Changing a minibinder against a NusG-like domain

The target was a NusG-like N-terminal domain-containing protein from Nitrospirota.

Target sequence: MIPGYQKQKKPIERDEQIQEQVIETSTDCRWYALQTQSRHEKQVRDRLLAVGIEPLLPLGKQRRQWSDRKVWTTLPLFSGYCFANFAMTSSLAVLKTPGVVRIVGTMRPEPIPAEEIAVLQQLSSVNPMMEPWDYFAEGAWVEVIRGPLIGVRGQFVRRTSHHGLVIRSSLLQRAALIHIGSDEVAPEQ

The starting binder was a helical miniprotein of 64 residues: QKEEERILKAMRKRRDELPILIAIASGEEREKLEKERDELEKIYRERYFKYMEKVEAEEYNNRQ

Folding the sequences together gives this model.
């Protein structure tokens, strides 16, 4: 035990009370949305990881007709945004990451609700078929009862060739439709 | 601090408008809008970073 090593670097501008920094760094971390430069979402994800900041970039798959074959492309679920877990005391490190424009919020950064992050994490592990969707479109509220997205809630949309679940972020004012079968959902209770 | 927030909010509103205006514009009008977008992005980034320096400093102070 090293008693008395309490300040060592008390006035270290990059540090602070070491014990408080360590404790609060892990408990003060929140998920934020980052606005990125156009088409830099994947690069921002990779750059954040490289500097020790946990990223989250939900991707979806689109099939595109390419001459006489179909090709898969992987695109961000919410174009122009990437998510990251960090404490506000690290906000400048995030902003210094090339491609990051700002931390999303009405004025100050606003953390993303934990339940919304959980949905995004589930989606990120699946990489579902997806397409852009109208933020204001309506549908019946359902809950996923089967498959890797179990527990996710959203509005169900019936279409001729496929059905979908709408994922929205009011903070981002964005929506995406992910493909899901009617047998995977049930009316929300 | 409230004055800077108001300025940043106005800049952000214009930043959000410009892509739409650029998408429907052509010729010289489009080029002028693209130049405005590029200049606004530089100015916004400088101001936003300075604003966030204050936010981060406040976060450190609130840890006391």
């Amino acid at each position: 035990m090293i008693p008395g090593y309490q300040k060592q670097k008390k006035p270290i501008e990059r540090d602070e009370q070491i014990q408080e920094q360590v404790i609060e760094t892990s408990t003060d971390c929140r998920w934020y949305a980052l606005q990125t430069q156009s088409r830099h979402e994947k690069q921002v994800r990779d750059r954040l990881l490289a500097v020790g900041i946990e990223p989250l970039l939900p991707l979806g798959k689109q099939r595109r007709q390419w001459s006489d074959r179909k090709v898969w492309t992987t695109l961000p679920l919410f174009s122009g945004y990437c998510f990251a877990n960090f404490a506000m005391t690290s906000s400048l490190a995030v902003l210094k990451t090339p491609g990051v424009v700002r931390i999303v919020g009405t004025m100050r950064p606003e953390p993303i609700p934990a339940e919304e992050i959980a949905v995004l994490q589930q989606l990120s592990s699946v990489n579902p078929m997806m397409e852009p969707w109208d933020y204001f479109a309506e549908g019946a509220w359902v809950e996923v009862i089967r498959g890797p997205l179990i527990g996710v809630r959203g509005q169900f949309v019936r279409r001729t060739s496929h059905h979908g679940l709408v994922i929205r972020s009011s903070l981002l004012q964005r929506a995406a439709l992910i493909h899901i079968g009617s047998d995977e959902v049930a009316p929300e209770q | 601090q409230k004055e800077e927030e108001r300025i940043l909010k106005a800049m952000r509103k214009r930043r959000d408008e410009l892509p739409i205006l650029i998408a429907i514009a052509s010729g010289e009008e489009r080029e002028k809008l693209e130049k405005e977008r590029d200049e606004l992005e530089k100015i916004y980034r400088e101001r936003y970073f300075k604003y966030m320096e204050k936010v981060e400093a406040e976060e450190y102070n609130n840890r006391q």

The site on the target included a helix bearing L92, L95 and K96, a strand running from V101 to I103, and a loop carrying M107, R108 and P109. All structures and binding effects described here were computed, and none was measured. Each variant was compared with the parent, meaning the best design up to that point. Changed positions always belong to the binder.

The first variant combined F to A at position 49 with E to K at position 58. F49 had rested against target L92, L95 and K96, and E58 had formed a salt bridge with target R108. The predicted effect was strongly negative, and no reliable binding pose emerged. Losing a large hydrophobic ring or reversing a charge beside arginine could each have been responsible.

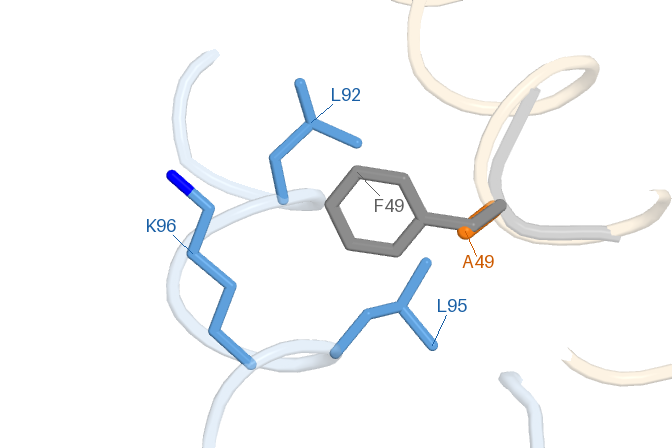
F to A at position 49, overlaid on the parent's pose near target L92, L95 and K96, with the old side chain gray, the new one orange and target residues blue. Here and below, any dashes link polar atoms that lie close in one sampled model; the text counts only contacts that most of the models share.

Next came P to R at position 19, M to F at position 52 and R to K at position 63. P19 had no stable contact, M52 touched target L95 and P109, and R63 engaged target E24, D28 and T89. Together they had a positive predicted effect, and this variant became the parent. The pose shifted: F52 added contacts with target M88, S91 and L92, R19 hydrogen-bonded to the backbone of target S79, and K63 had no lasting partner. The ring may have filled the hydrophobic patch better, although its contribution was not isolated.

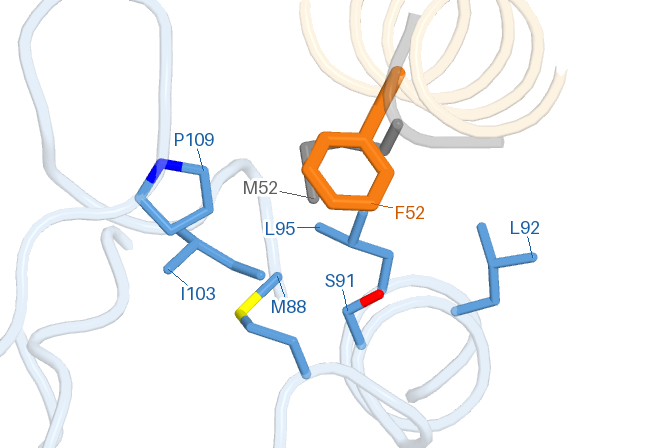
M to F at position 52, with target M88, S91, L92, L95, I103 and P109.

F to S at position 49 replaced the ring lying on target L92, L95 and K96. The predicted effect was negative and large, with no dependable pose. Because this change came alone, it tied the loss to position 49. A small polar serine presumably could not cover the leucines.

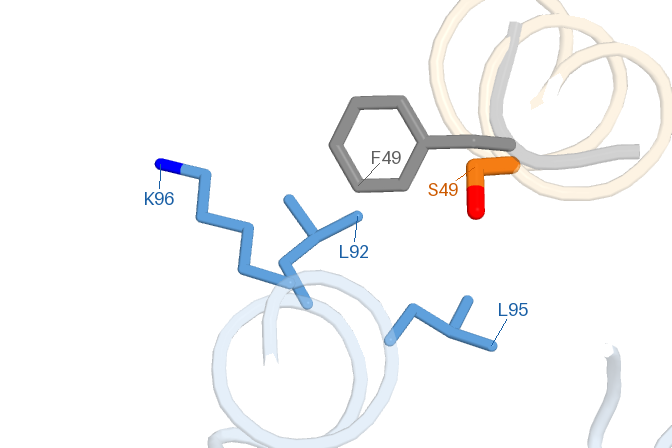
F to S at position 49, overlaid on the parent's pose beside target L92, L95 and K96.

E to R at position 41 altered a second-helix residue that touched target Q37 and hydrogen-bonded to both the backbone and side chain of target S38. This had a strongly negative predicted effect, leaving the binder's placement uncertain. Glutamate accepts hydrogen bonds whereas arginine donates them, so the partnership with S38 was probably broken.

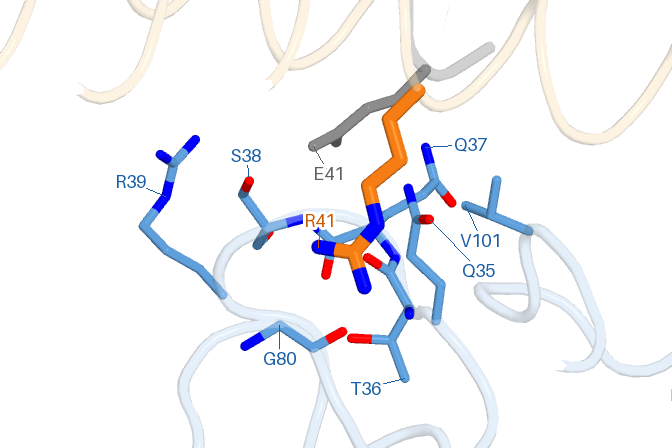
E to R at position 41, overlaid on the parent's pose near target Q37, S38 and R39.

In the first helix, R to I at position 12 changed a residue that lay against target R102, despite their shared charge, and hydrogen-bonded to the backbone of target T106. The predicted effect was negative. I12 still touched R102 but lacked the hydrogen bond. Removing a like charge was evidently not sufficient here.

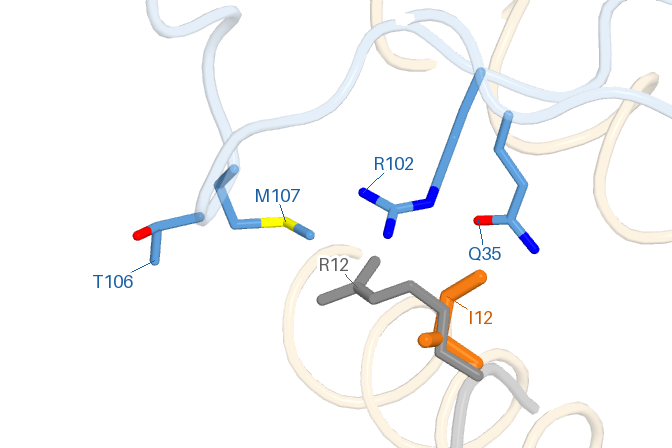
R to I at position 12, with target R102, T106 and M107.

R to Y at position 12 replaced the same neighbor of target R102 and T106. Here the predicted effect was also negative. Y12 touched and hydrogen-bonded to R102, while the T106 bond and a salt bridge from binder D38 to target R39 disappeared. The bulky ring may have fitted awkwardly.

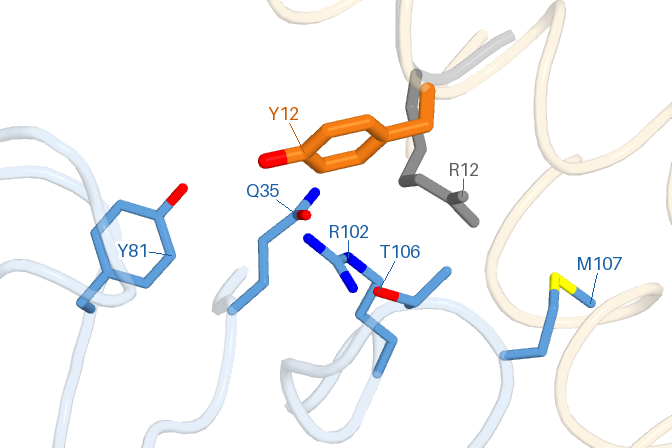
R to Y at position 12, with target Y81, R102, T106 and M107.

Another variant joined R to N at position 12, E to N at position 41 and F to L at position 49. The old residues had contacted target R102 and T106, Q37 and S38, and the L92 to K96 patch, respectively. A large negative effect was predicted, and the complex could not be modelled with confidence. With several contact regions disturbed at once, this did not show whether leucine alone could replace F49.

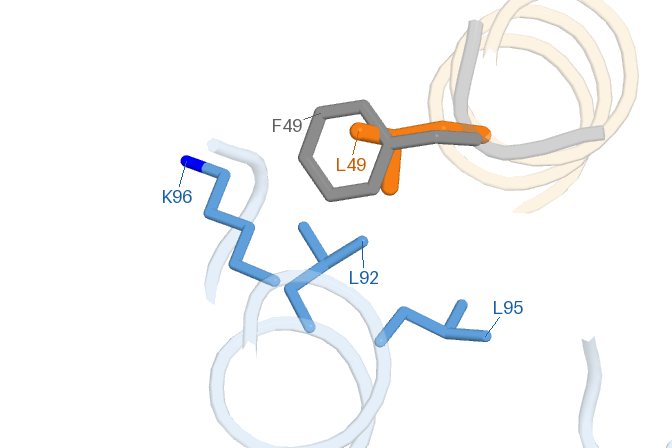
F to L at position 49, with target L92, L95 and K96.

K to Q at position 42, R to H at position 45 and M52's replacement, F to S at position 52, were then tried together. K42 had no regular partner, R45 hydrogen-bonded to the target backbone at L95, K96, T97 and V100, and F52 covered the patch around target L95 and P109. The predicted effect was sharply negative, with no trustworthy pose. Histidine probably lacked arginine's reach and array of donors, and serine offered little hydrophobic surface, but their effects could not be separated.

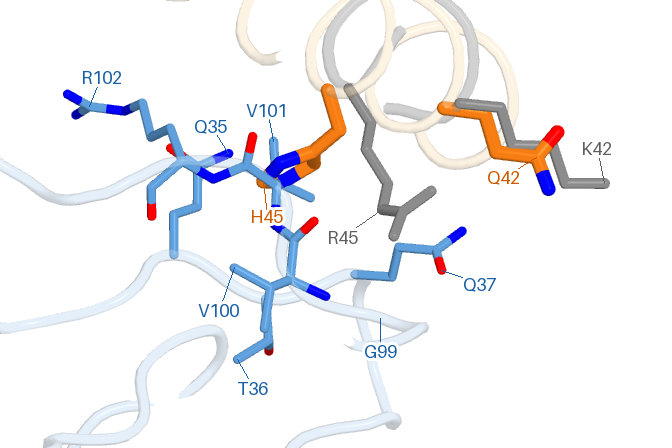
R to H at position 45 and K to Q at position 42, overlaid on the parent's pose near target Q37, V100 and V101.

R to N at position 37 was paired with E to V at position 56. R37 had hydrogen-bonded to target S38 while sitting near the like-charged target R39, and E56 had touched target L92. The predicted effect was positive, making this the new parent. In a shifted pose, N37 had no stable contact, V56 lay against target R108, and binder E5 gained a salt bridge to R108. Less repulsion near R39 or less charge beside the hydrophobic patch might explain the gain.

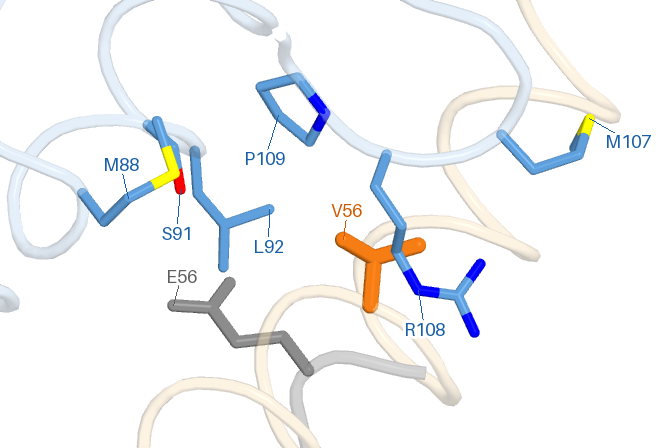
E to V at position 56, with target L92, R108 and P109.

The following variant carried Y to L at position 48, F to N at position 49 and E to Y at position 59. Y48 had touched target L95 and R102 and hydrogen-bonded to the backbone of target I103, F49 had covered its helical patch, and E59 had paired with target R108. The predicted effect proved strongly negative, and no convincing pose was found. The likely cost was some combination of lost aromatic packing, hydrogen bonding and charge pairing.

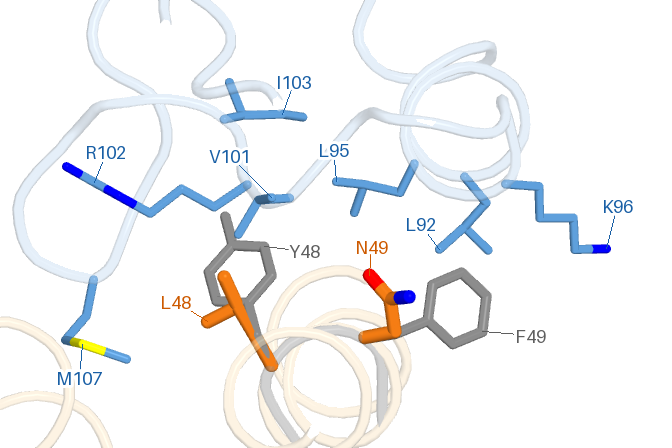
Y to L at position 48 and F to N at position 49, overlaid on the parent's pose near target L92, L95, R102 and I103.

E to M at position 5 changed a residue that touched target M107 and formed a salt bridge with target R108. Its predicted effect was negative. M5 kept the M107 contact, but the salt bridge went, as did a hydrogen bond from binder Y51 to R108. The acid probably helped hold the binder against this loop.

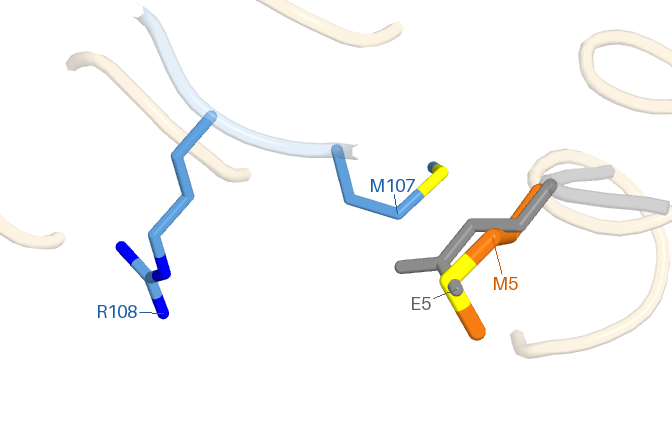
E to M at position 5, with target M107 and R108.

R to L at position 12 replaced an arginine that now hydrogen-bonded to the backbone of target G105 and T106 while touching target R102. The predicted effect was positive, and the change was carried forward. L12 kept only the R102 contact, while binder R15 and N37 gained hydrogen bonds to target Y81 and S38, respectively. Leucine may have relieved repulsion while fitting better than isoleucine or tyrosine, and it suits a helix well. However, those were tried on an earlier parent, and the direct contacts did not distinguish leucine from isoleucine.

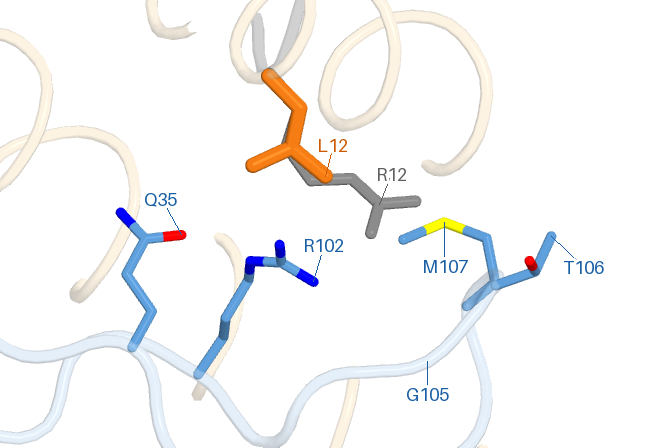
R to L at position 12, with target R102, G105 and T106.

I to T at position 24 involved a first-helix residue with no consistent target contact. The predicted effect was neutral, so the parent stayed. T24 likewise made no contact, which probably explained the tolerance.

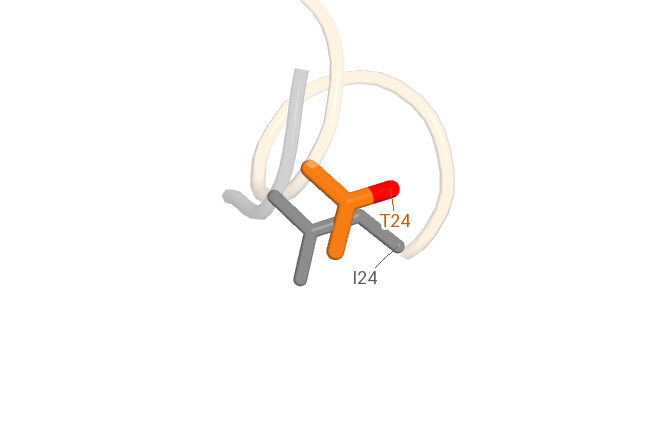
I to T at position 24, with no target residue close enough to be drawn.

R to L at position 15 changed a residue that touched target Q35, hydrogen-bonded to target Y81 and sat near target R102 and R174. The predicted effect was negligible, and the change was not kept. L15 had no stable contact, and some binder bonds to target S38 and R39 were lost. Reduced repulsion may have offset these losses.

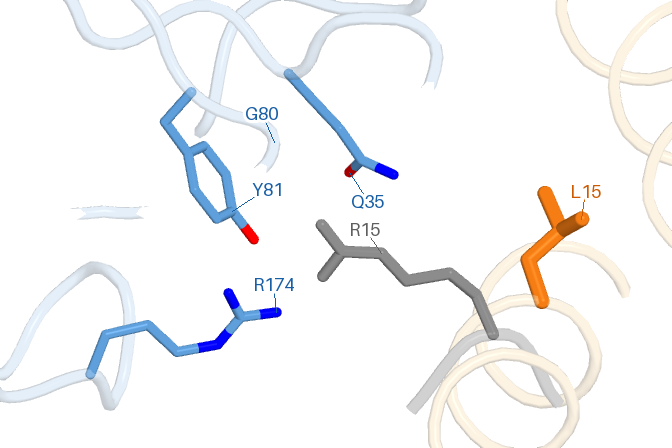
R to L at position 15, with target Q35, Y81 and R174.

N to R at position 37 came with E to D at position 46. N37 had hydrogen-bonded to target S38, whereas E46 had no steady partner. For this pair the predicted effect was negative. R37 kept the S38 bond and D46 made no contact, but binder R15 lost its bond to target Y81. The restored positive charge or aspartate's poorer helix propensity could have contributed, and the contacts did not settle which.

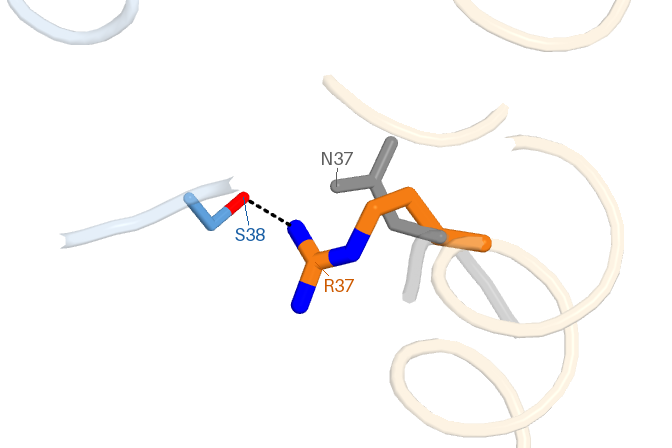
N to R at position 37, with target S38.

L to H at position 12 was combined with E to D at position 41. L12 had lain against target R102, and E41 had engaged target Q37 and S38. The predicted effect was strongly negative. H12 hydrogen-bonded to R102, but D41 made no stable contact. Aspartate kept the charge yet was probably too short to reach S38, although histidine may have shared the blame.

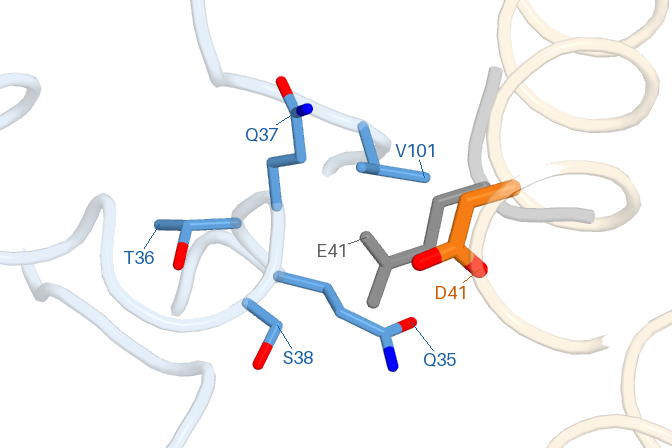
E to D at position 41, with target Q37, S38 and V101.

The best design overall was the variant that introduced L12, which also carried R19, N37, F52, V56 and K63. Its modelled interface was confident, and its predicted improvement over the start was large.

Final sequence: QKEEERILKAMLKRRDELRILIAIASGEEREKLEKENDELEKIYRERYFKYFEKVVAEEYNNKQ

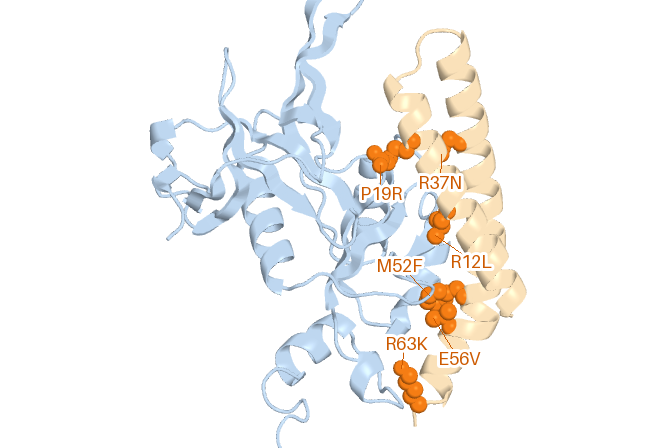
The whole final complex, with the target pale blue, the binder pale orange and side chains that differ from the start as orange spheres.

For this target, the predictions favored aromatic side chains at binder positions 48, 49 and 52 over the surface around target L92 and L95, and an arginine at 45 donating hydrogen bonds to the target backbone. Among these, only F49 was tested alone. Around that center they favored glutamate at 41 for target S38, glutamate at 5 for target R108, and leucine at 12 against target R102. N37 and V56 were favored as a pair, while positions 15 and 24 tolerated the changes tried. The predictions argued against a small polar residue at 49, arginine at 41, methionine at 5, and isoleucine or tyrosine at 12. With less certainty, they also discouraged shortening E41 or restoring a positive charge at 37.